# Shaping a nanobody against a Nitrososphaerota peptidase

The site on this Nitrososphaerota peptidase poses a problem of mixed chemistry. Nonpolar side chains from helices, strands and a loop lie beside lysines and asparagines. A binder has to cover the oily surface without stranding polar groups away from water or a partner.

Target sequence: MIRRLILSSKHIDELKRFTIDSLPQESCALLLGDINGDDIVVSRIISTKNADKSKTTFSIEPNELFEVYKDAENSGLDIVGIFHSHPAPAKPSTIDIKYMKINPIPWLILSTTNNELIVFLYDNIIRQLELVIN

Starting nanobody: EVQLVESGGGTVQPGGSLRLSCEVSGTDIFEHTYGWDRQAPGKQRELVATISTFGATKYADSVKGRFAISRDKDKNTVYLEMNNLKPEDTAVYYCDVKQFDEDDDDVSKSWGQGTQVTVSS

The predicted pose of the binder on its target:
């Protein structure tokens, strides 16, 4: 049972900088890493284009996702999480929840209004994971 | 409209191997979560394997270590590699897709016509 998402302070700084550079649009990134027991350990972050106007799918175009998948494979890593920024409290939107149900990996959310950074996982319910910054 | 066409079923002896294919049209296979279900005569349909949009896989305990699900972006096809087949693997195998439905609280699920796998001496 996954309990913790582990990132470095450098990873957090990278995500925050990407978010600022993306404003006023919501930022999106994929987290690459490994699962060790109950922990997900992030090794790399890959920023992605925000497809925020799509009604049907993720913020990420299928061809872009495929390229990230190939990069992860070549690096010996897995896609272990997704990052979003929200101009609202750090909670999954209704649309995020639907995607979480079919892609049950950690969803790391940064609020651009109050700077909260919270990670969620769907496991029959939406539950908050412990975020560990090393 | 998403369409799923299964193929690759057949009759094999115990210990044999088969590869099932699910050709997908109407969508890019990296947009959705796909899976394989199976139904033996007189039994409930059971989940065999899934592959998420992000590449995470899950397997039923009964097939773990013997079956492998994968995707081919160029062929827009989902595969199920089945090794070391046993008589209890005999079933109709269905490819499925889980799609986001804007009007529902849940994800909709569609599946194809199925392909028969028979494992017998």
């Amino acid at each position: 049972m996954i309990r913790r998402l582990i990132l470095s302070s450098k990873h957090i700084d990278e995500l925050k900088r990407f978010t600022i550079d993306s404003l006023p649009q919501e930022s999106c990134a994929l987290l690459l890493g490994d699962i060790n027991g109950d922990d997900i350990v992030v090794s790399r972050i890959i920023s992605t284009k925000n497809a925020d106007k799509s009604k049907t799918t993720f913020s990420i175009e299928p061809n872009e996702l495929f390229e990230v998948y190939k990069d992860a494979e070549n690096s010996g890593l897995d896609i272990v999480g997704i990052f979003h920024s929200h101009p609202a409290p750090a909670k999954p939107s209704t649309i995020d929840i639907k995607y979480m149900k079919i892609n049950p990996i950690p969803w790391l959310i940064l609020s651009t209004t109050n700077n909260e950074l919270i990670v969620f996982l769907y496991d029959n319910i939406i539950r908050q994971l412990e975020l560990v910054i090393n | 409209e998403v369409q799923l066409v299964e193929s690759g079923g057949g009759t094999v002896q115990p210990g044999g191997s088969l590869r099932l294919s699910c050709e997908v049209s109407g969508t890019d296979i990296f947009e959705h979560t796909y899976g394989w279900d199976r139904q033996a005569p007189g039994k409930q349909r059971e989940l065999v394997a899934t592959i998420s949009t992000f590449g995470a896989t899950k397997y039923a305990d009964s097939v773990k270590g013997r079956f492998a699900i994968s995707r081919d972006k160029d062929k827009n096809t989902v595969y199920l590699e089945m090794n070391n087949l046993k008589p209890e693997d005999t079933a109709v195998y269905y490819c499925d897709v889980k799609q986001f439905d804007e009007d529902d609280d849940d994800v909709s699920k569609s599946w194809g016509q199925g392909t028969q796998v028979t494992v017998s001496s």

All structures and effects described here come from computation, and none is measured experimentally. Numbering runs sequentially along each chain and follows no antibody scheme. Every replacement is in the nanobody, and each trial is compared with the baseline, the best design so far.

## Trial 1: Phe30Asp

Phe30, in CDR1, rests against the target's helical residues Pro62, Leu65, Phe66 and Tyr69. Replacing it with aspartate is computed to be unfavorable, and the variant cannot be placed reliably on the target. A small carboxylate probably covers this nonpolar patch poorly and is costly to strip of water.

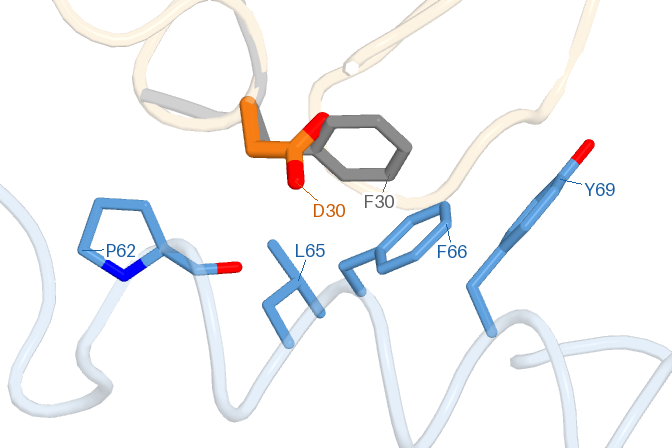
Phe30Asp, laid onto the earlier pose near target Pro62, Leu65, Phe66 and Tyr69, with the old side chain gray, the new one orange and target residues blue. In every panel, a dashed line is a polar contact in that particular model; the discussion ignores those that don't recur across predictions.

## Trial 2: Thr53Asn

In CDR2, Thr53 hydrogen-bonds through its backbone to target Asn103. Asparagine here is computed to be neutral, so the baseline stays. It reaches target Leu65 but gives up that bond, while binder Phe54 leaves target Ile79 and binder Val107 leaves target Ile102. The gain and losses may simply cancel.

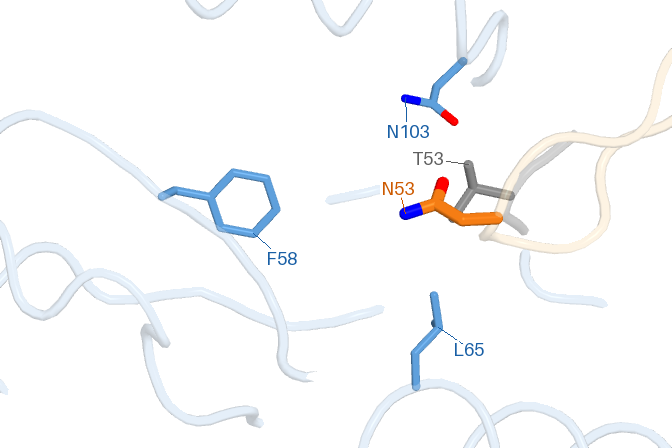
Thr53Asn beside target Phe58, Leu65 and Asn103.

## Trial 3: Phe100Asp

Phe100, in CDR3, lies against target Ile95, Lys98 and Tyr99. The change to aspartate is computed to be unfavorable, and no dependable binding arrangement emerges. Although a lysine is nearby, this stretch of helix seems to offer mainly carbon surface, including the lysine's own long stem.

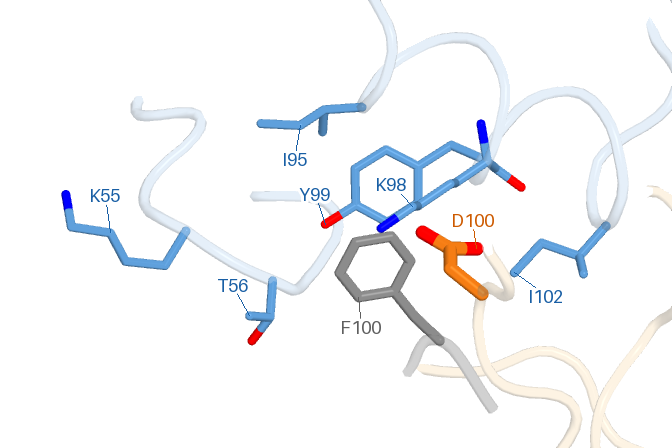
Phe100Asp with target Ile95, Lys98, Tyr99 and Ile102.

## Trial 4: Phe100Val

The same ring, against target Ile95, Lys98 and Tyr99, now gives way to valine. This is computed to be favorable and becomes the baseline. Val100 keeps those neighbors and adds target Ile102, while binder Thr33 settles against Ile102 and binder Val107 against target Lys98. A compact nonpolar group plausibly lets the loops sit closer.

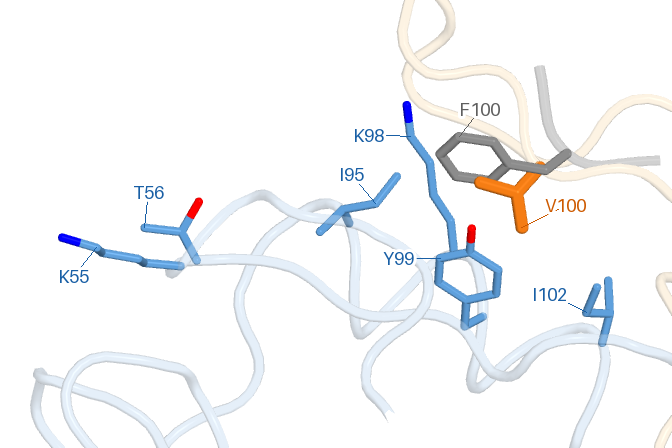
Phe100Val with target Ile95, Lys98, Tyr99 and Ile102.

## Trial 5: Ser52Thr and Asp101Glu

Ser52, in CDR2, grazes target Ile102 and Asn103, and Asp101, in CDR3, grazes target Lys98. Together the replacements are computed to be neutral and are not kept. Thr52 also brushes target Pro104 and the Glu101 backbone bonds to target Lys98, but binder Thr33 loses its nonpolar contact with Ile102. These conservative changes appear only to reshuffle marginal contacts.

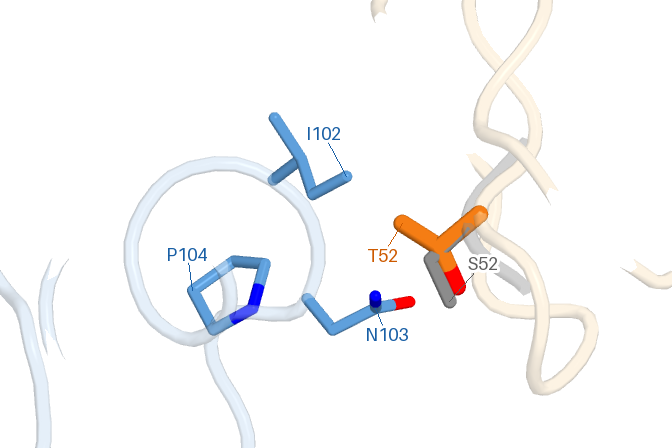
Ser52Thr beside target Ile102, Asn103 and Pro104.

## Trial 6: Thr53Ile

In the current baseline, both the backbone and side chain of Thr53 hydrogen-bond to target Asn103. Isoleucine is computed to be favorable and is carried forward.

Ile53 retains the backbone bond and lies against target Leu65 and Asn103. Binder Thr33 and Ser52 also engage Asn103, although Thr33 and Val100 slip off target Ile102 and binder Val107 leaves target Lys98. Asparagine reaches Leu65 too, so the advantage probably lies in meeting it with a nonpolar group while preserving the backbone bond.

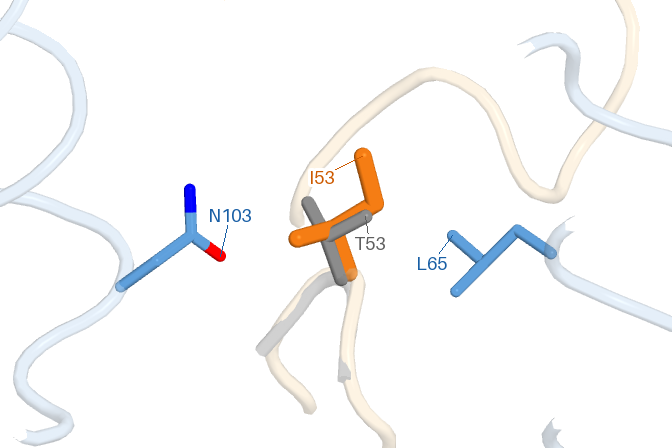
Thr53Ile beside target Leu65 and Asn103.

## Trial 7: Thr33Val

Thr33, in CDR1, now hydrogen-bonds to target Asn103. Valine, with the same shape but no hydroxyl, is computed to be neutral, and the baseline is unchanged. Val33 leans on target Ile102 instead, apparently an even trade of polar for nonpolar contact.

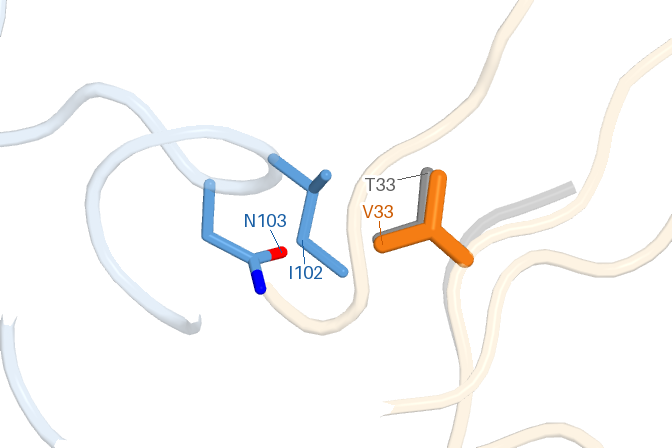
Thr33Val beside target Ile102 and Asn103.

## Trial 8: Val100Ala and Glu102Lys

Within CDR3, Val100 touches target Lys98 and Tyr99, and Glu102 touches target Ile95. The pair of replacements is computed to be unfavorable.

Ala100 keeps its neighbors, but Lys102 finds no lasting partner. Binder Lys98 and Val107 leave target Ile102, and binder Asp104 loses its backbone bond to target Lys98. Reduced bulk or a charge reversal near the target's lysines could loosen the loop; the trial cannot separate them.

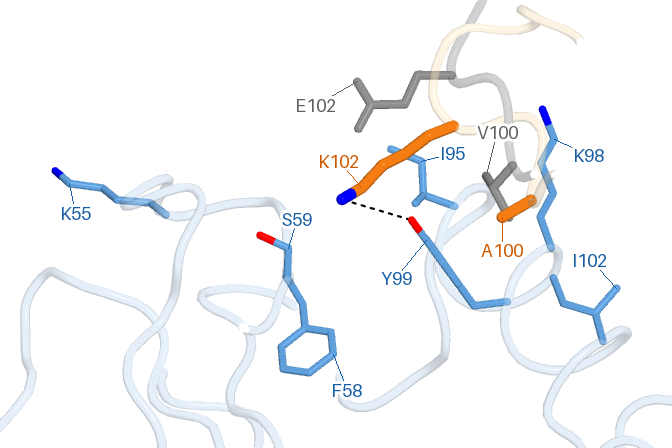
Val100Ala and Glu102Lys with target Phe58, Ile95, Lys98, Tyr99 and Ile102.

## Trial 9: Asp101Glu

The Asp101 backbone hydrogen-bonds to target Lys98 in this baseline. Lengthening the side chain is computed to make no real difference and is not retained. Glu101 only skims that lysine. Since the bond appears with glutamate in trial 5 and fades here, it seems to contribute little.

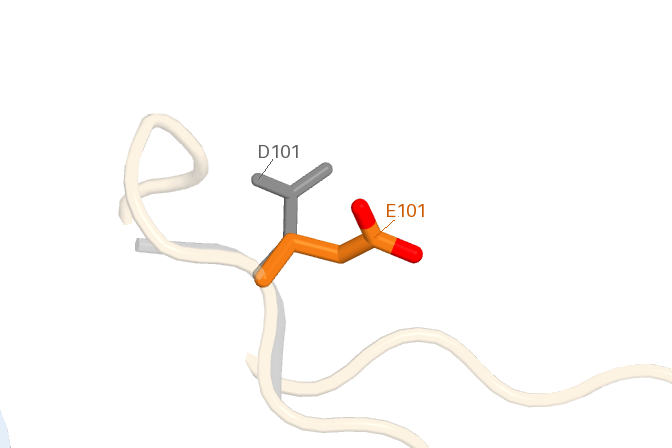
Asp101Glu, with no target residue close enough to draw.

## Trial 10: Val100Gln and Asp105Tyr

Val100 sits against target Lys98 and Tyr99, while Asp105, also in CDR3, just brushes that lysine. This combination is computed to be strongly unfavorable.

Gln100 exchanges Tyr99 for target Ile102, and Tyr105 makes no persistent contact. Binder Asp101 and Asp104 lose their backbone bonds to target Lys98, and the binder's own Lys98 leaves Ile102. Either the polar amide or the missing negative charge might unsettle CDR3.

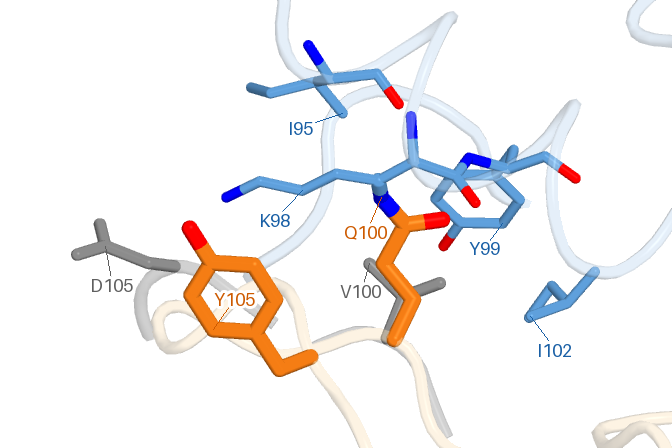
Val100Gln and Asp105Tyr with target Ile95, Lys98, Tyr99 and Ile102.

## Trial 11: Thr33Ile and Phe54Ile

Thr33 bonds to target Asn103, and Phe54, in CDR2, nestles among target Leu30, Leu65, Ile79, Asn103 and Ile105. Placing isoleucine at both positions is computed to be strongly unfavorable, leaving the complex's geometry uncertain. Isoleucine may fail to fill the ring's space, but crowding at position 33 is also possible.

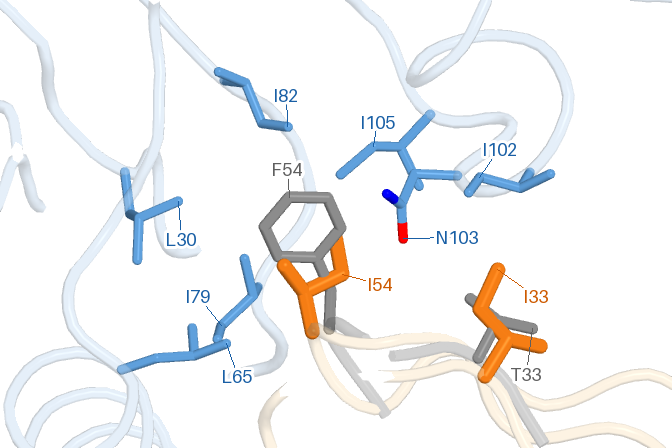
Phe54Ile and Thr33Ile with target Leu30, Leu65, Ile79, Ile82, Ile102, Asn103 and Ile105.

## Trial 12: Phe30Arg and Asp105Val

Phe30 covers target Pro62, Leu65, Phe66 and Tyr69, whereas Asp105 only skirts target Lys98. The double replacement is computed to be strongly unfavorable, with no trustworthy placement on the target. Read alongside trial 1, it suggests that the patch dislikes charge of either sign, though Val105 may share the blame.

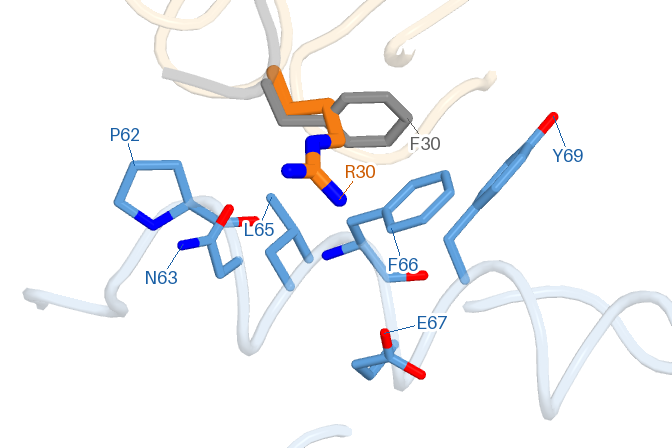
Phe30Arg, laid onto the earlier pose near target Pro62, Leu65, Phe66 and Tyr69.

## Trial 13: Thr33Val and Val107Tyr

Thr33 bonds to target Asn103, and Val107, in CDR3, touches target Ile102. Changing both is computed to be favorable and sets a new baseline.

Val33 and Tyr107 each rest against Ile102. Because Thr33Val alone is neutral on the same background, the gain points to tyrosine, by itself or together with valine. Its ring may cover Ile102 more fully, though the contacts do not establish this.

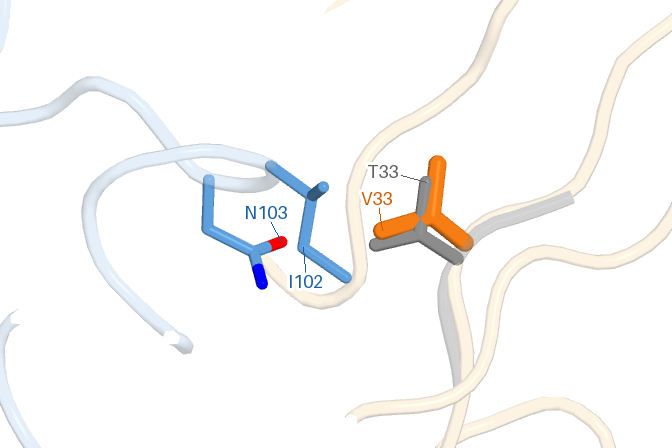
Thr33Val beside target Ile102 and Asn103.

## Trial 14: Ser52Arg

Ser52 fits against target Asn103. Arginine in its place is computed to be strongly unfavorable.

Arg52 keeps that contact, reaches target Pro104 and hydrogen-bonds to the backbone of target Ile102, while framework Lys73 of the binder adds contact with target Asn63. However, binder Ile53 comes off target Leu65. The long, charged side chain may displace CDR2, a reminder that extra contacts need not mean tighter predicted binding.

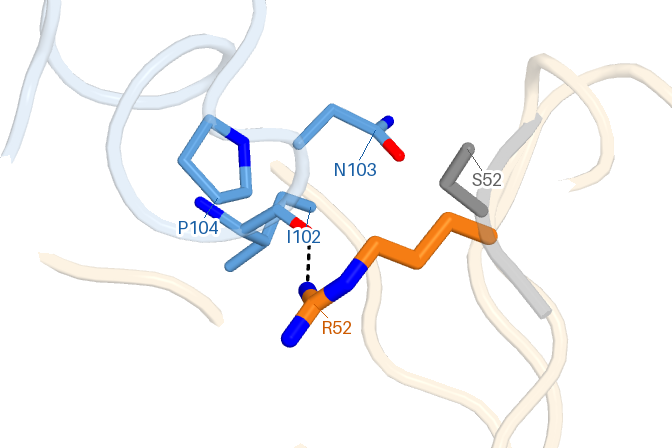
Ser52Arg beside target Ile102, Asn103 and Pro104.

## Trial 15: Gln99Glu

Gln99, in CDR3, has no regular contact with the target. Converting its amide to a carboxylate is computed to be strongly unfavorable. Glu99 grazes target Ile102, binder Lys98 loses that residue, and binder Phe54 gains target Ile82. These shifts hardly explain so large an effect; another charge may disturb an already acidic loop.

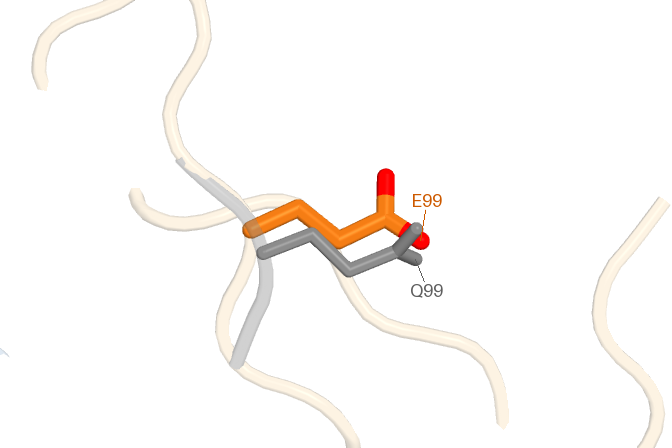
Gln99Glu, with no target residue close enough to draw.

## Trial 16: Tyr34Phe and Ser52Arg

Tyr34, in CDR1, makes no sustained target contact, and Ser52 adjoins target Asn103. Together these replacements are computed to be strongly unfavorable.

Phe34 likewise stays off the target. Arg52 again touches target Pro104 and bonds to the Ile102 backbone, while binder Ile53 loses target Leu65 and binder Lys98 loses Ile102. Arginine alone is enough for a large decline, so this says little about Phe34.

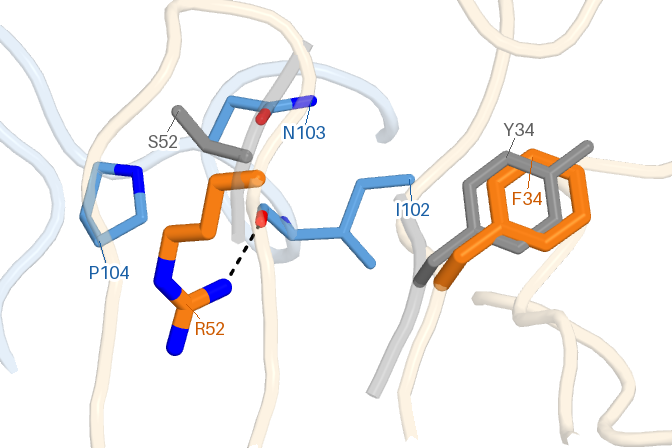
Ser52Arg and Tyr34Phe with target Ile102, Asn103 and Pro104.

## The resulting design

The best design is that of trial 13, carrying Thr33Val, Thr53Ile, Phe100Val and Val107Tyr. It is computed to be much more favorable than the start, with moderate confidence in its predicted interface.

Final nanobody: EVQLVESGGGTVQPGGSLRLSCEVSGTDIFEHVYGWDRQAPGKQRELVATISIFGATKYADSVKGRFAISRDKDKNTVYLEMNNLKPEDTAVYYCDVKQVDEDDDDYSKSWGQGTQVTVSS

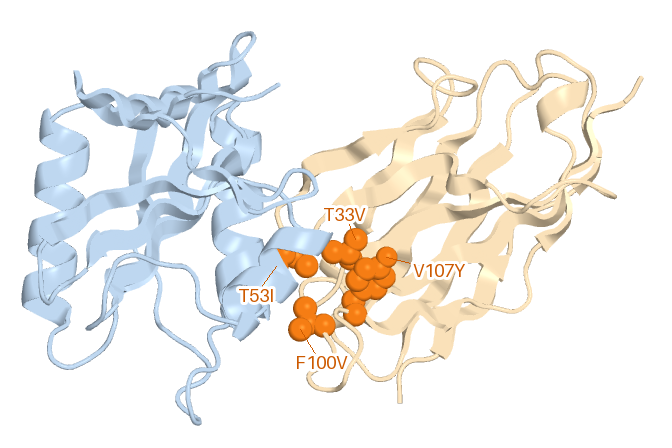
The whole final complex, with the target pale blue, the binder pale orange and side chains that differ from the start as orange spheres.

## What this target wants

The predictions favor nonpolar side chains matched to their surroundings. Binder Phe30 covers the target's Pro62, Leu65, Phe66 and Tyr69, and binder Phe54 sits among target Leu30, Leu65, Ile79 and Ile105. Both rings look worth keeping, although Phe54 is tested only in a pair.

Isoleucine suits binder position 53, meeting target Leu65 while its backbone bonds to Asn103. Compact valine suits position 100, against target Lys98 and Tyr99. Target Ile102 is well served by binder Tyr107 with Val33. In the final model, polar links complete the interface: binder Lys73 to target Asn63, the binder Asp101 backbone to target Lys98, and a salt bridge from binder Asp106 to target Lys101.

The predictions argue against charge at binder position 30, aspartate at 100, arginine at 52 and glutamate at 99. They favor keeping position 52 small and altering the charges of CDR3 cautiously, even where a residue seems to have little contact with the target.